Antibody Recognition of an XRE Family Transcriptional Regulator

Target, an XRE family transcriptional regulator: MTYIDPVKWQEAQQAIRQQMLAQPRGYQARLAEKLGRTPGFVHQLAKGLVPIPVEHLDTILESLGLEYDVTIRPKTSSPESQI

Starting antibody Fv (heavy chain H: and light chain L:, each numbered sequentially; target residues take no prefix): VH: EVQLVQSGAEVKEPGSSVKVSCKASGGTSSYYHISWVRQAPGQGLEWMGVIDALLGITNYAQKFQGRVTITADESTTTVYMELSSLRSDDTALYYCARLRTTLNPNVPIYRRFDPWGQGTLVTVSS VL: AIRMTQSPSSLSASVGDRVTITCRASQSIGSSLNWYQQKPGKAPKVLIYGASRLQSGVPSRFSGSGSGTDFTLTISRLQPEDFATYYCQQAGSPPHSFGGGTKVEIK

Predicted complex (target, then binder):
């Protein structure tokens, strides 16, 4: 069974939001169109007022050109093997 | 892995336009973030602009604003750079390159051009 | 736009030498600096990104250091295949301007 630390996921979401906020003018409006959502919804995502929906995560990462990897580890791994 | 293959060399007359293609392979998102850089004979690298092809957003260097247009075709995974009103000092090797961004939650954002296309020589005859 | 000043513009060195190339930004760019190698007739390739991070597949004799405005590329043991022109680039925000280049010649 894979465990994802809730704290690490929150840190990852914050990093994604920081990248969204750093984008050029028009990014949020164009992302909203791509997601089939309102600009207000995307603004709330970027500001951290709502969580990033799982169904939108891949599109958001792709819009940012992000390479982000999730490491799956055995349940019994030691701390040094978690790298 | 992502590869970028550009269209062939072109010879153009002053005042005309050139449209260079950059075909991406190696994944569905391989063309989403493409930059254009040129290099005049014996000179350094000059950044021209970038496209976010997923969202249709472009950013151009001031020097080329009004003369350069970068577009993308999703069906062929191809990005195009068009330069209009050509003059002799536009003679250069034109490269496309993927803007690659790496994010780690505890470190700064890192951007670099990787990979590059092979280059397209555009000669504007005088 | 952020101006990138590279020095020297060219240098000659022997195989085995330690080579140092510097790059200065007109304003702070943090660690958002890349180094590229370009051989004649070839596209550039990235060596170092984020000032000090080694691109996969690049030999460990290449290293980068610096932050803010002053940056250095070092080749610890120059090899014959390292004859090339090297460019720094700021990659924080567009325009992603390049330095003027440093041509490294092997004696």
């Amino acid at each position: 069974m894979t465990y994802i630390d809730p704290v690490k996921w929150q840190e990852a979401q914050q990093a994604i939001r920081q990248q969204m906020l750093a984008q050029p003018r028009g990014y949020q409006a164009r992302l909203a169109e791509k997601l089939g959502r309102t600009p207000g919804f995307v603004h709330q995502l970027a500001k951290g007022l709502v969580p990033i929906p799982v169904e939108h995560l891949d599109t958001i990462l792709e819009s940012l050109g992000l390479e982000y990897d999730v490491t799956i580890r055995p349940k019994t791994s030691s701390p040094e093997s978690q790298i | 892995e992502v590869q970028l293959v550009q269209s062939g060399a072109e010879v153009k007359e002053p005042g005309s336009s050139v449209k260079v293609s950059c075909k991406a392979s190696g994944g569905t998102s391989s063309y989403y973030h493409i930059s254009w850089v040129r290099q005049a004979p014996g000179q350094g690298l000059e950044w021209m602009g970038v496209i976010d092809a997923l969202l249709g957003i472009t950013n151009y260097a001031q020097k080329f604003q009004g003369r350069v247009t970068i577009t993308a075709d999703e069906s062929t995974t191809t990005v195009y750079m068009e330069l209009s009103s050509l003059r002799s000092d536009d003679t250069a090797l034109y490269y496309c390159a993927r803007l690659r961004t790496t994010l780690n939650p505890n470190v700064p954002i890192y951007r670099r051009f990787d990979p590059w296309g092979q280059g397209t020589l555009v000669t504007v005859s005088s | 736009a952020i101006r990138m000043t590279q020095s020297p513009s060219s240098l000659s060195a022997s195989v085995g030498d330690r080579v140092t190339i510097t790059c200065r930004a007109s304003q702070s760019i943090g660690s958002s600096l890349n180094w590229y190698q370009q051989k004649p007739g070839k596209a550039p390739k990235v060596l170092i990104y984020g000032a000090s991070r080694l691109q996969s597949g690049v030999p460990s004799r290449f290293s980068g250091s610096g932050s803010g405005t002053d940056f250095t590329l070092t080749i610890s043991r120059l090899q014959p295949e390292d004859f090339a022109t090297y460019y720094c680039q700021q990659a924080g925000s567009p325009p992603h301007s390049f330095g003027g280049g440093t041509k490294v010649e092997i004696k």

All structures and effects on binding described here are computed predictions, not laboratory measurements.

1. The first variant is H:T102I + H:P108T, both in CDR-H3. H:T102 only grazes E67, and H:P108 makes no lasting contact with the target. The variant is predicted to bind far better and becomes the parent sequence. H:I102 lies against E67 and D69, while H:T108 stays clear. Isoleucine probably offers these strand residues more surface, although removing the proline may also help the loop settle.

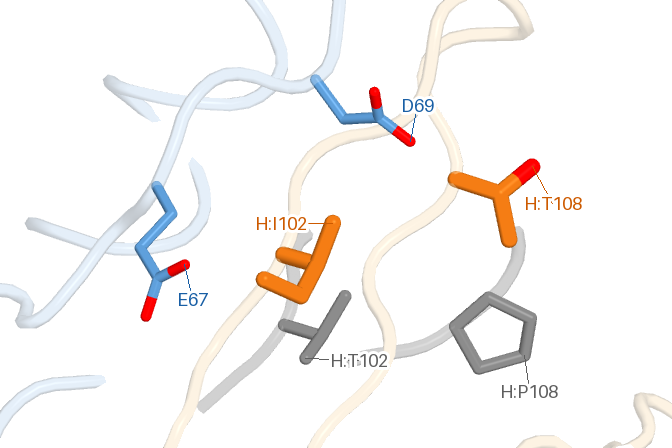
H:T102I + H:P108T near E67 and D69, with old side chains in gray, new ones in orange and target residues in blue. Only one of the repeated predictions is pictured each time, with dashes for its possible hydrogen bonds; the discussion ignores those that don't recur across predictions.

2. In H:L54F + H:N104T, the CDR-H2 leucine being replaced rests on K34, E62 and S63, and the CDR-H3 asparagine brushes D69. The pair outperforms the parent sequence in silico and is carried forward. H:F54 keeps the leucine's partners and adds T59, whereas H:T104 remains marginal. Fuller coverage of this helical surface by the ring is a plausible cause, but the two replacements are not separated.

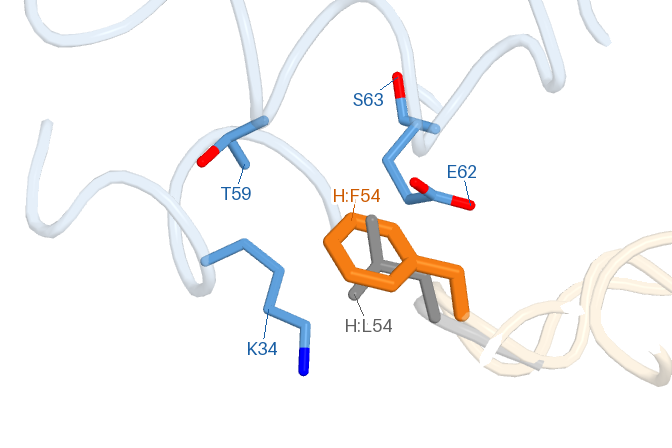
H:L54F beside K34, T59, E62 and S63.

3. H:D52L + H:L55F alters CDR-H2. H:D52 lightly meets S63, while H:L55 nestles among Y27, R30, L31, K34 and S63 and hydrogen-bonds to R30 through its backbone. This variant is expected to reduce affinity sharply and is dropped. H:L52 finds no partner, and H:F55 loses L31, K34 and the hydrogen bond. The ring may seat less deeply than leucine, or the aspartate may have supported the loop's shape.

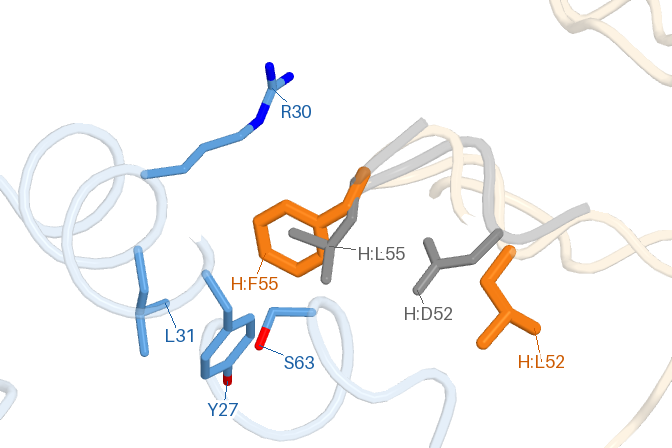
H:L55F + H:D52L near Y27, R30, L31 and S63, with the old binder laid onto the new pose.

4. H:F54W + H:I102L replaces the ring against K34, T59, E62 and S63 and the isoleucine against E67 and D69. By the model, the variant is much less likely to bind, so the parent sequence stands. H:L102 keeps both partners, but the antibody moves and H:W54 enters the site around Y27, R30 and L31. H:H33 gives up hydrogen bonds to the backbone of E62 and G65, a cost that nothing in the new arrangement appears to repay.

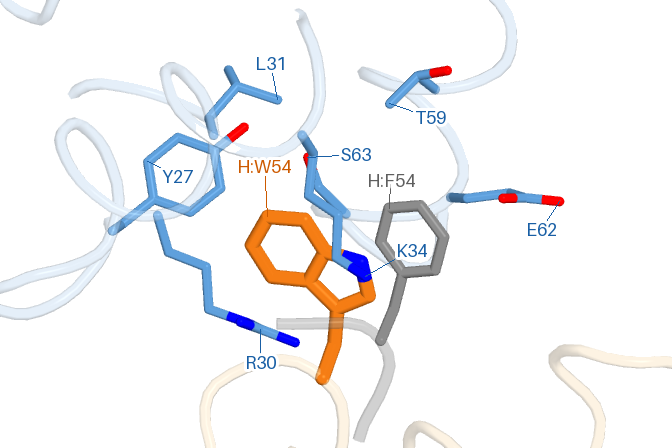
H:F54W among Y27, R30, L31, K34, T59, E62 and S63.

5. Next comes H:Y32R + H:I57V. H:Y32 of CDR-H1 leans on E62, and H:I57 of CDR-H2 covers P24, Y27 and R30. The variant underperforms badly in silico and is set aside. In a displaced complex, H:R32 hydrogen-bonds to Q23 and the S63 backbone, but H:V57 falls out of reach and H:H33 again loses bonds to E62 and G65. The new polar contacts seem a poor exchange for those surrendered.

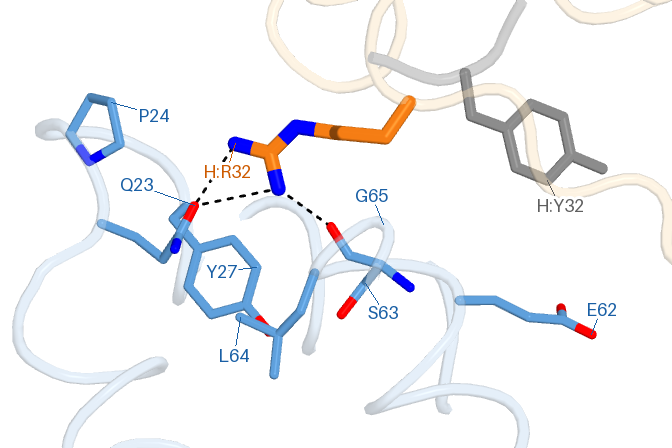
H:Y32R with Q23, E62, S63, L64 and G65.

6. H:S30A + H:T101R + H:V107G spans CDR-H1 and CDR-H3. H:S30 has no regular partner, H:T101 touches L66 and pairs backbone to backbone with E67, and H:V107 meets E11 and A12. The combination is expected to enhance affinity and becomes the parent sequence. H:A30 and H:G107 stay off the target, but H:R101 keeps the threonine's contacts and adds hydrogen bonds to Q19 and the backbone of L64 and G65. The antibody reseats, with H:F54 taking over the Y27, R30 and L31 site from H:L55. H:H33 loses its E62 and G65 bonds here too, and the arginine's network may be what compensates, though no variant isolates it.

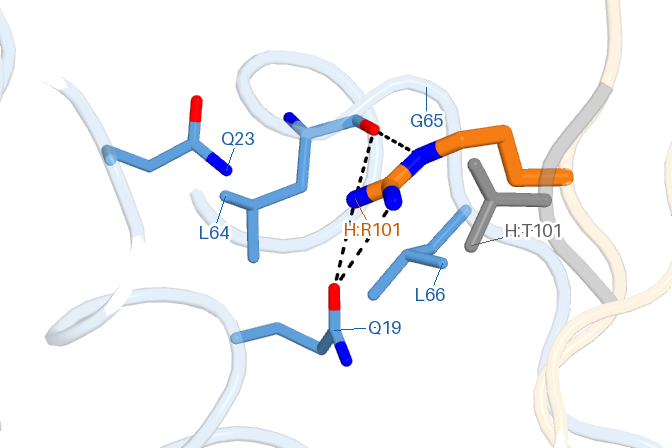
H:T101R with Q19, Q23, L64, G65 and L66.

7. H:S29N + H:F54L replaces a CDR-H1 serine beside E62 and the phenylalanine, which now contacts Y27, R30, L31, K34 and S63 and bonds to R30 through its backbone. Binding is predicted to be far worse, and neither replacement is kept. H:N29 hardly reaches E62, and H:L54 falls back to K34, E62 and S63. The framework residue H:E74 loses its salt bridge to K34. The ring probably helps hold the antibody in its newer orientation.

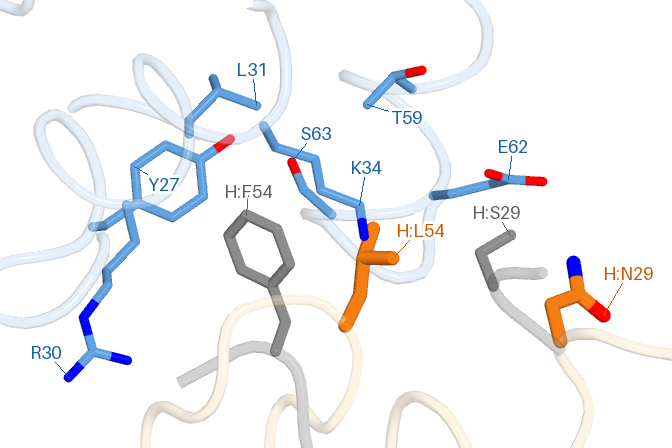
H:F54L + H:S29N near Y27, R30, L31, K34, E62 and S63.

8. H:I57T + L:P95E involves two peripheral residues: H:I57 now just skims P24, and L:P95 of CDR-L3 makes no sustained contact. The variant underperforms in silico, leaving the parent sequence in place. Neither new residue engages the target, yet the salt bridges from H:R98 and H:R100 to E62 disappear. Any effect is presumably indirect, since local contacts do not explain it.

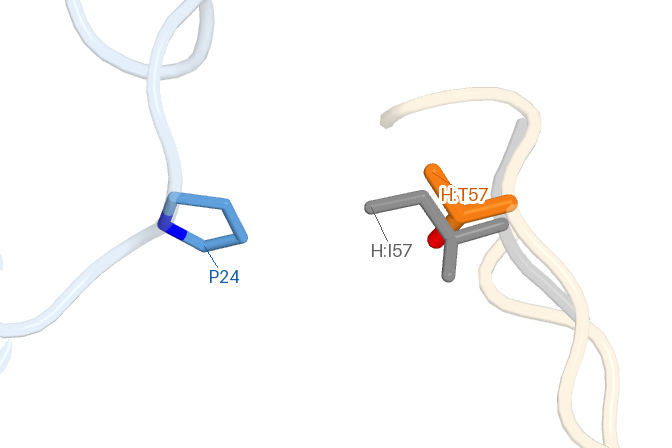
H:I57T beside P24.

9. H:I57T + H:R111N pairs the same replacement near P24 with one at a CDR-H3 arginine that has no stable target partner. The model finds this variant less likely to bind, and it is discarded. Both new side chains stay off the target, while the antibody shifts and the same bridges to E62 break. The shared threonine is a suspect, but both variants also make the antibody less positive, which may matter opposite an acidic surface.

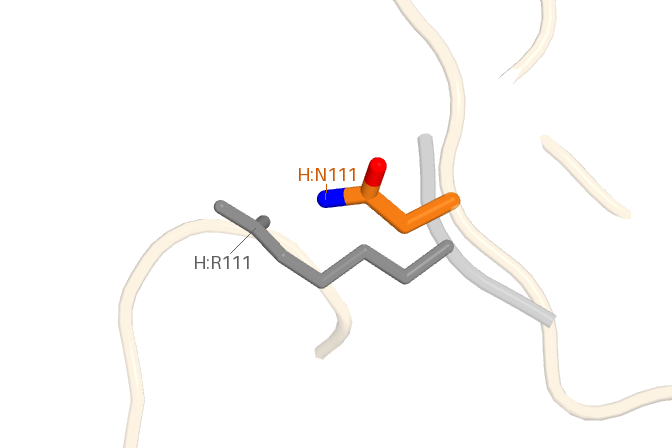
H:R111N, with no target residue close enough to be drawn.

10. H:F54L + H:G107V restores two starting residues, replacing the ring at Y27, R30 and L31 and a glycine that is free of the target. A large drop in affinity is expected, so the parent sequence is retained. H:V107 regains E11 and A12, but H:L54 retreats to K34, E62 and S63 as the antibody slides toward its earlier placement. Two similar results with different companions point to the loss of phenylalanine as the likely cause.

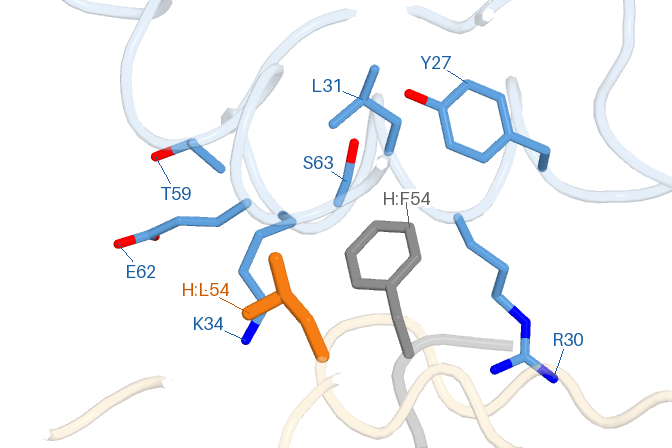
H:F54L with Y27, R30, L31, K34, E62 and S63.

11. In H:H33S + H:L103W, the CDR-H1 histidine lies against G65. The CDR-H3 leucine fits among A15, I16, Q19, L66 and Y68, and its backbone pairs with E67 and D69. The variant is predicted to bind much worse and is not adopted. H:S33 loses contact, and H:W103 keeps the backbone pairing but no longer reaches I16 or Q19. The indole may be too broad for this largely nonpolar recess, though the shorter serine could share responsibility.

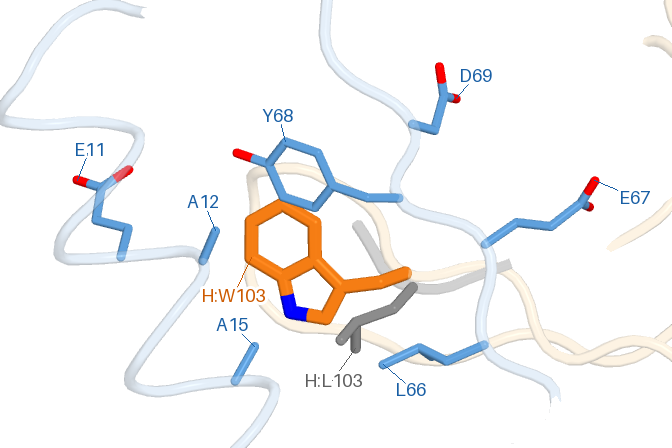
H:L103W near A15, L66, E67, Y68 and D69.

12. H:Y32I + H:L55Y + L:R53Q changes both chains. H:Y32 contacts E62 and S63, H:L55 contacts P24 and Y27, and L:R53 of CDR-L2 forms a salt bridge with D69. In silico, the variant underperforms by a wide margin and is rejected. H:I32 moves to G65, H:Y55 keeps P24 but trades Y27 for a hydrogen bond to Q23, and L:Q53 detaches. With the H:R98 and H:R100 bridges to E62 also gone, weaker charge pairing is one likely contributor.

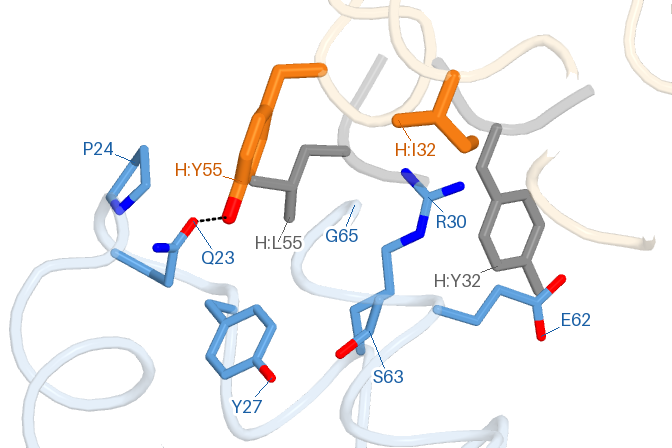
H:L55Y + H:Y32I near Q23, P24, Y27, E62, S63 and G65.

13. H:F54D + H:L55N puts polar side chains in place of the ring at Y27, R30 and L31 and the leucine at P24 and Y27. It is expected to reduce affinity, and the parent sequence stays. In a shifted complex, H:D54 forms a salt bridge with R30 and H:N55 retains only P24. The ion pair may partly offset the lost nonpolar contact, which would explain a milder predicted penalty than in the leucine variants.

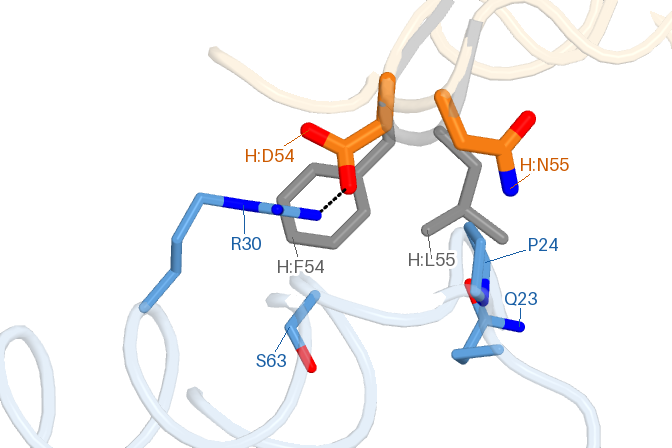
H:F54D + H:L55N near Q23, P24, R30 and S63, with the old binder laid onto the new pose.

14. H:L55I + H:P105T replaces the leucine on P24 and Y27 and a CDR-H3 proline resting on Y68. The model makes binding far less likely, and the pair is abandoned. H:I55 takes the Y27, R30 and L31 site, with H:F54 displaced toward T59, while H:T105 leaves Y68 and only brushes K8 and D69. Either the rearrangement of CDR-H2 or the loss of a rigid proline against tyrosine could account for the result.

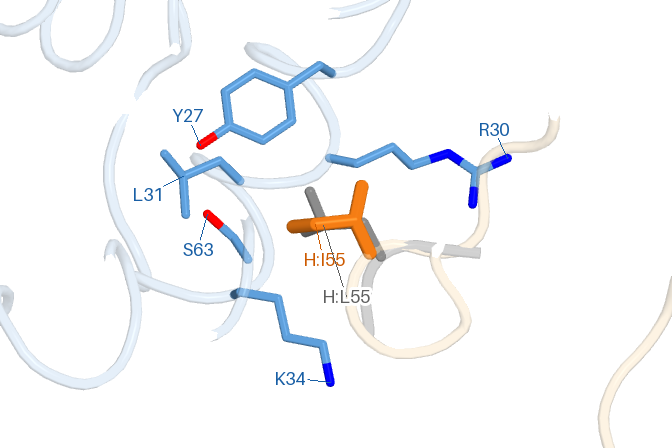
H:L55I among Y27, R30, L31, K34 and S63, with the old binder laid onto the new pose.

15. H:H33Q + H:R101M exchanges the histidine at G65 and the arginine that hydrogen-bonds to Q19 and the L64 backbone. Predicted binding is much worse, so the parent sequence is unchanged. H:Q33 bonds to the E62 backbone. H:M101 preserves the backbone pairing with G65 and E67 and lies against Q19, L64 and L66, but its side chain cannot donate hydrogen bonds. The site seems to need arginine's polar tip as well as its length, although the glutamine may contribute.

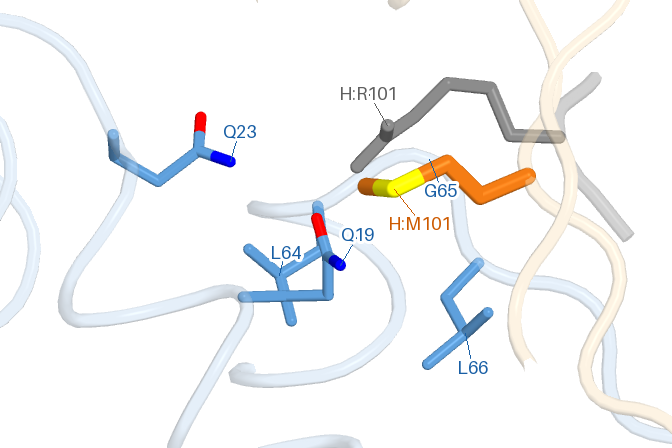
H:R101M with Q19, Q23, L64, G65 and L66.

16. H:F54M + H:L55M + H:R100M replaces the ring at Y27, R30 and L31, the leucine at P24 and Y27, and a CDR-H3 arginine bridging to E62 and E67. The variant strongly underperforms in silico and goes no further. H:M54 keeps the ring's partners except K34, and H:M55 touches G26 and Y27. H:M100 still meets E67 but forms no salt bridge, and H:R98 also releases E62. Lost charge pairing probably matters, perhaps compounded by more flexible side chains in CDR-H2.

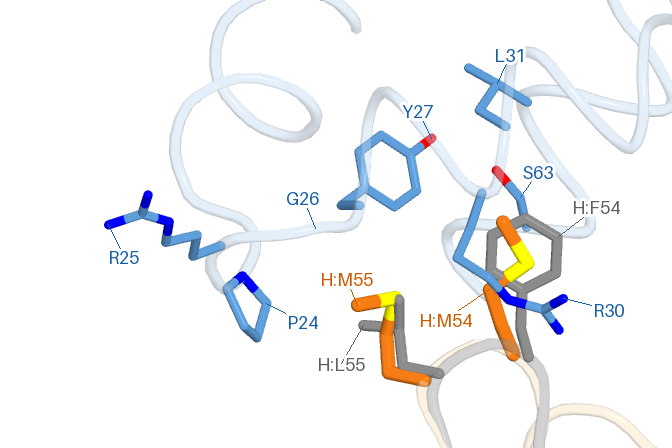
H:F54M + H:L55M near P24, G26, Y27, R30, L31 and S63.

17. H:F54V + H:I109L alters the ring at Y27, R30 and L31 together with a CDR-H3 isoleucine against Q19. It is expected to reduce affinity greatly and is not retained. H:V54 holds only K34, H:L109 merely grazes Q19 and L66, and the bridge from H:E74 to K34 is lost. Valine appears too short to span the site between the helices.

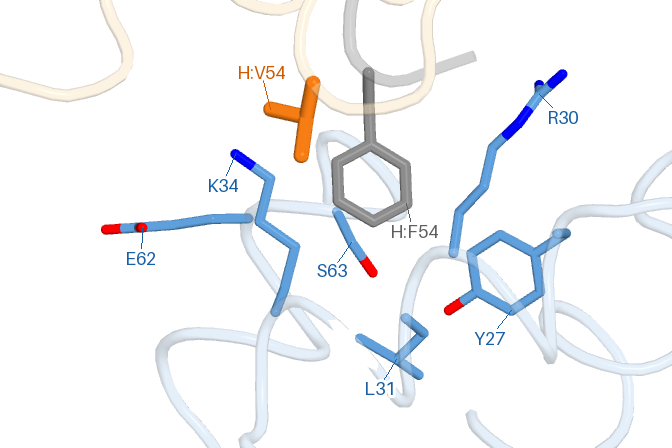
H:F54V with Y27, R30, L31, K34, E62 and S63.

The best design is variant 6, which accumulates H:S30A + H:L54F + H:T101R + H:T102I + H:N104T + H:V107G + H:P108T. It is predicted to bind far better than the starting antibody, and its interface is modelled with confidence.

Final sequence: VH: EVQLVQSGAEVKEPGSSVKVSCKASGGTSAYYHISWVRQAPGQGLEWMGVIDAFLGITNYAQKFQGRVTITADESTTTVYMELSSLRSDDTALYYCARLRRILTPNGTIYRRFDPWGQGTLVTVSS VL: AIRMTQSPSSLSASVGDRVTITCRASQSIGSSLNWYQQKPGKAPKVLIYGASRLQSGVPSRFSGSGSGTDFTLTISRLQPEDFATYYCQQAGSPPHSFGGGTKVEIK

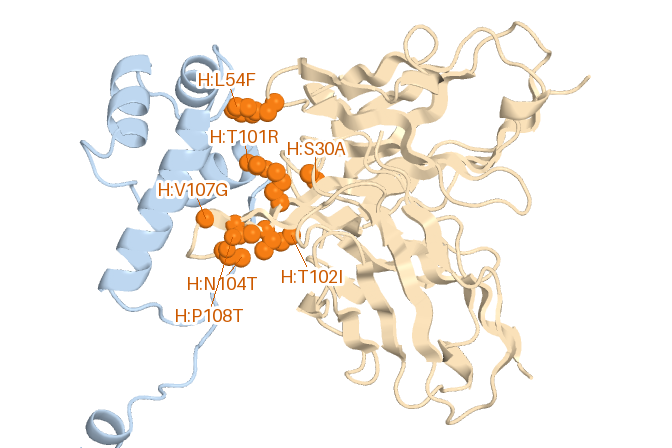
The whole final complex, with the target in pale blue, the binder in pale orange and side chains that differ from the start as orange spheres.

For this target, the predictions favor two nonpolar anchors. One is phenylalanine at H:54, against Y27, R30, L31, K34 and S63, with H:L55 alongside on P24 and Y27. The other is leucine at H:103, among A15, I16, Q19, L66 and Y68, supported by H:P105 on Y68 and H:I109 on Q19. Between the anchors, the CDR-H3 backbone pairs with G65, E67 and D69, and arginine at H:101 donates hydrogen bonds to Q19 and the L64 backbone.

The predictions also favor complementary charge: H:R98, H:R100, H:R112 and L:R53 face the acidic run of E62, E67 and D69, while H:E74 meets R30 and K34. They disfavor variants that swap H:F54 for an aliphatic, acidic or larger aromatic residue, replace H:L55, enlarge H:L103, disturb H:Y32 or H:H33, or remove the interface arginines. Because every variant combines replacements, these preferences are inferences, and the case for phenylalanine at H:54 has the most repeated support.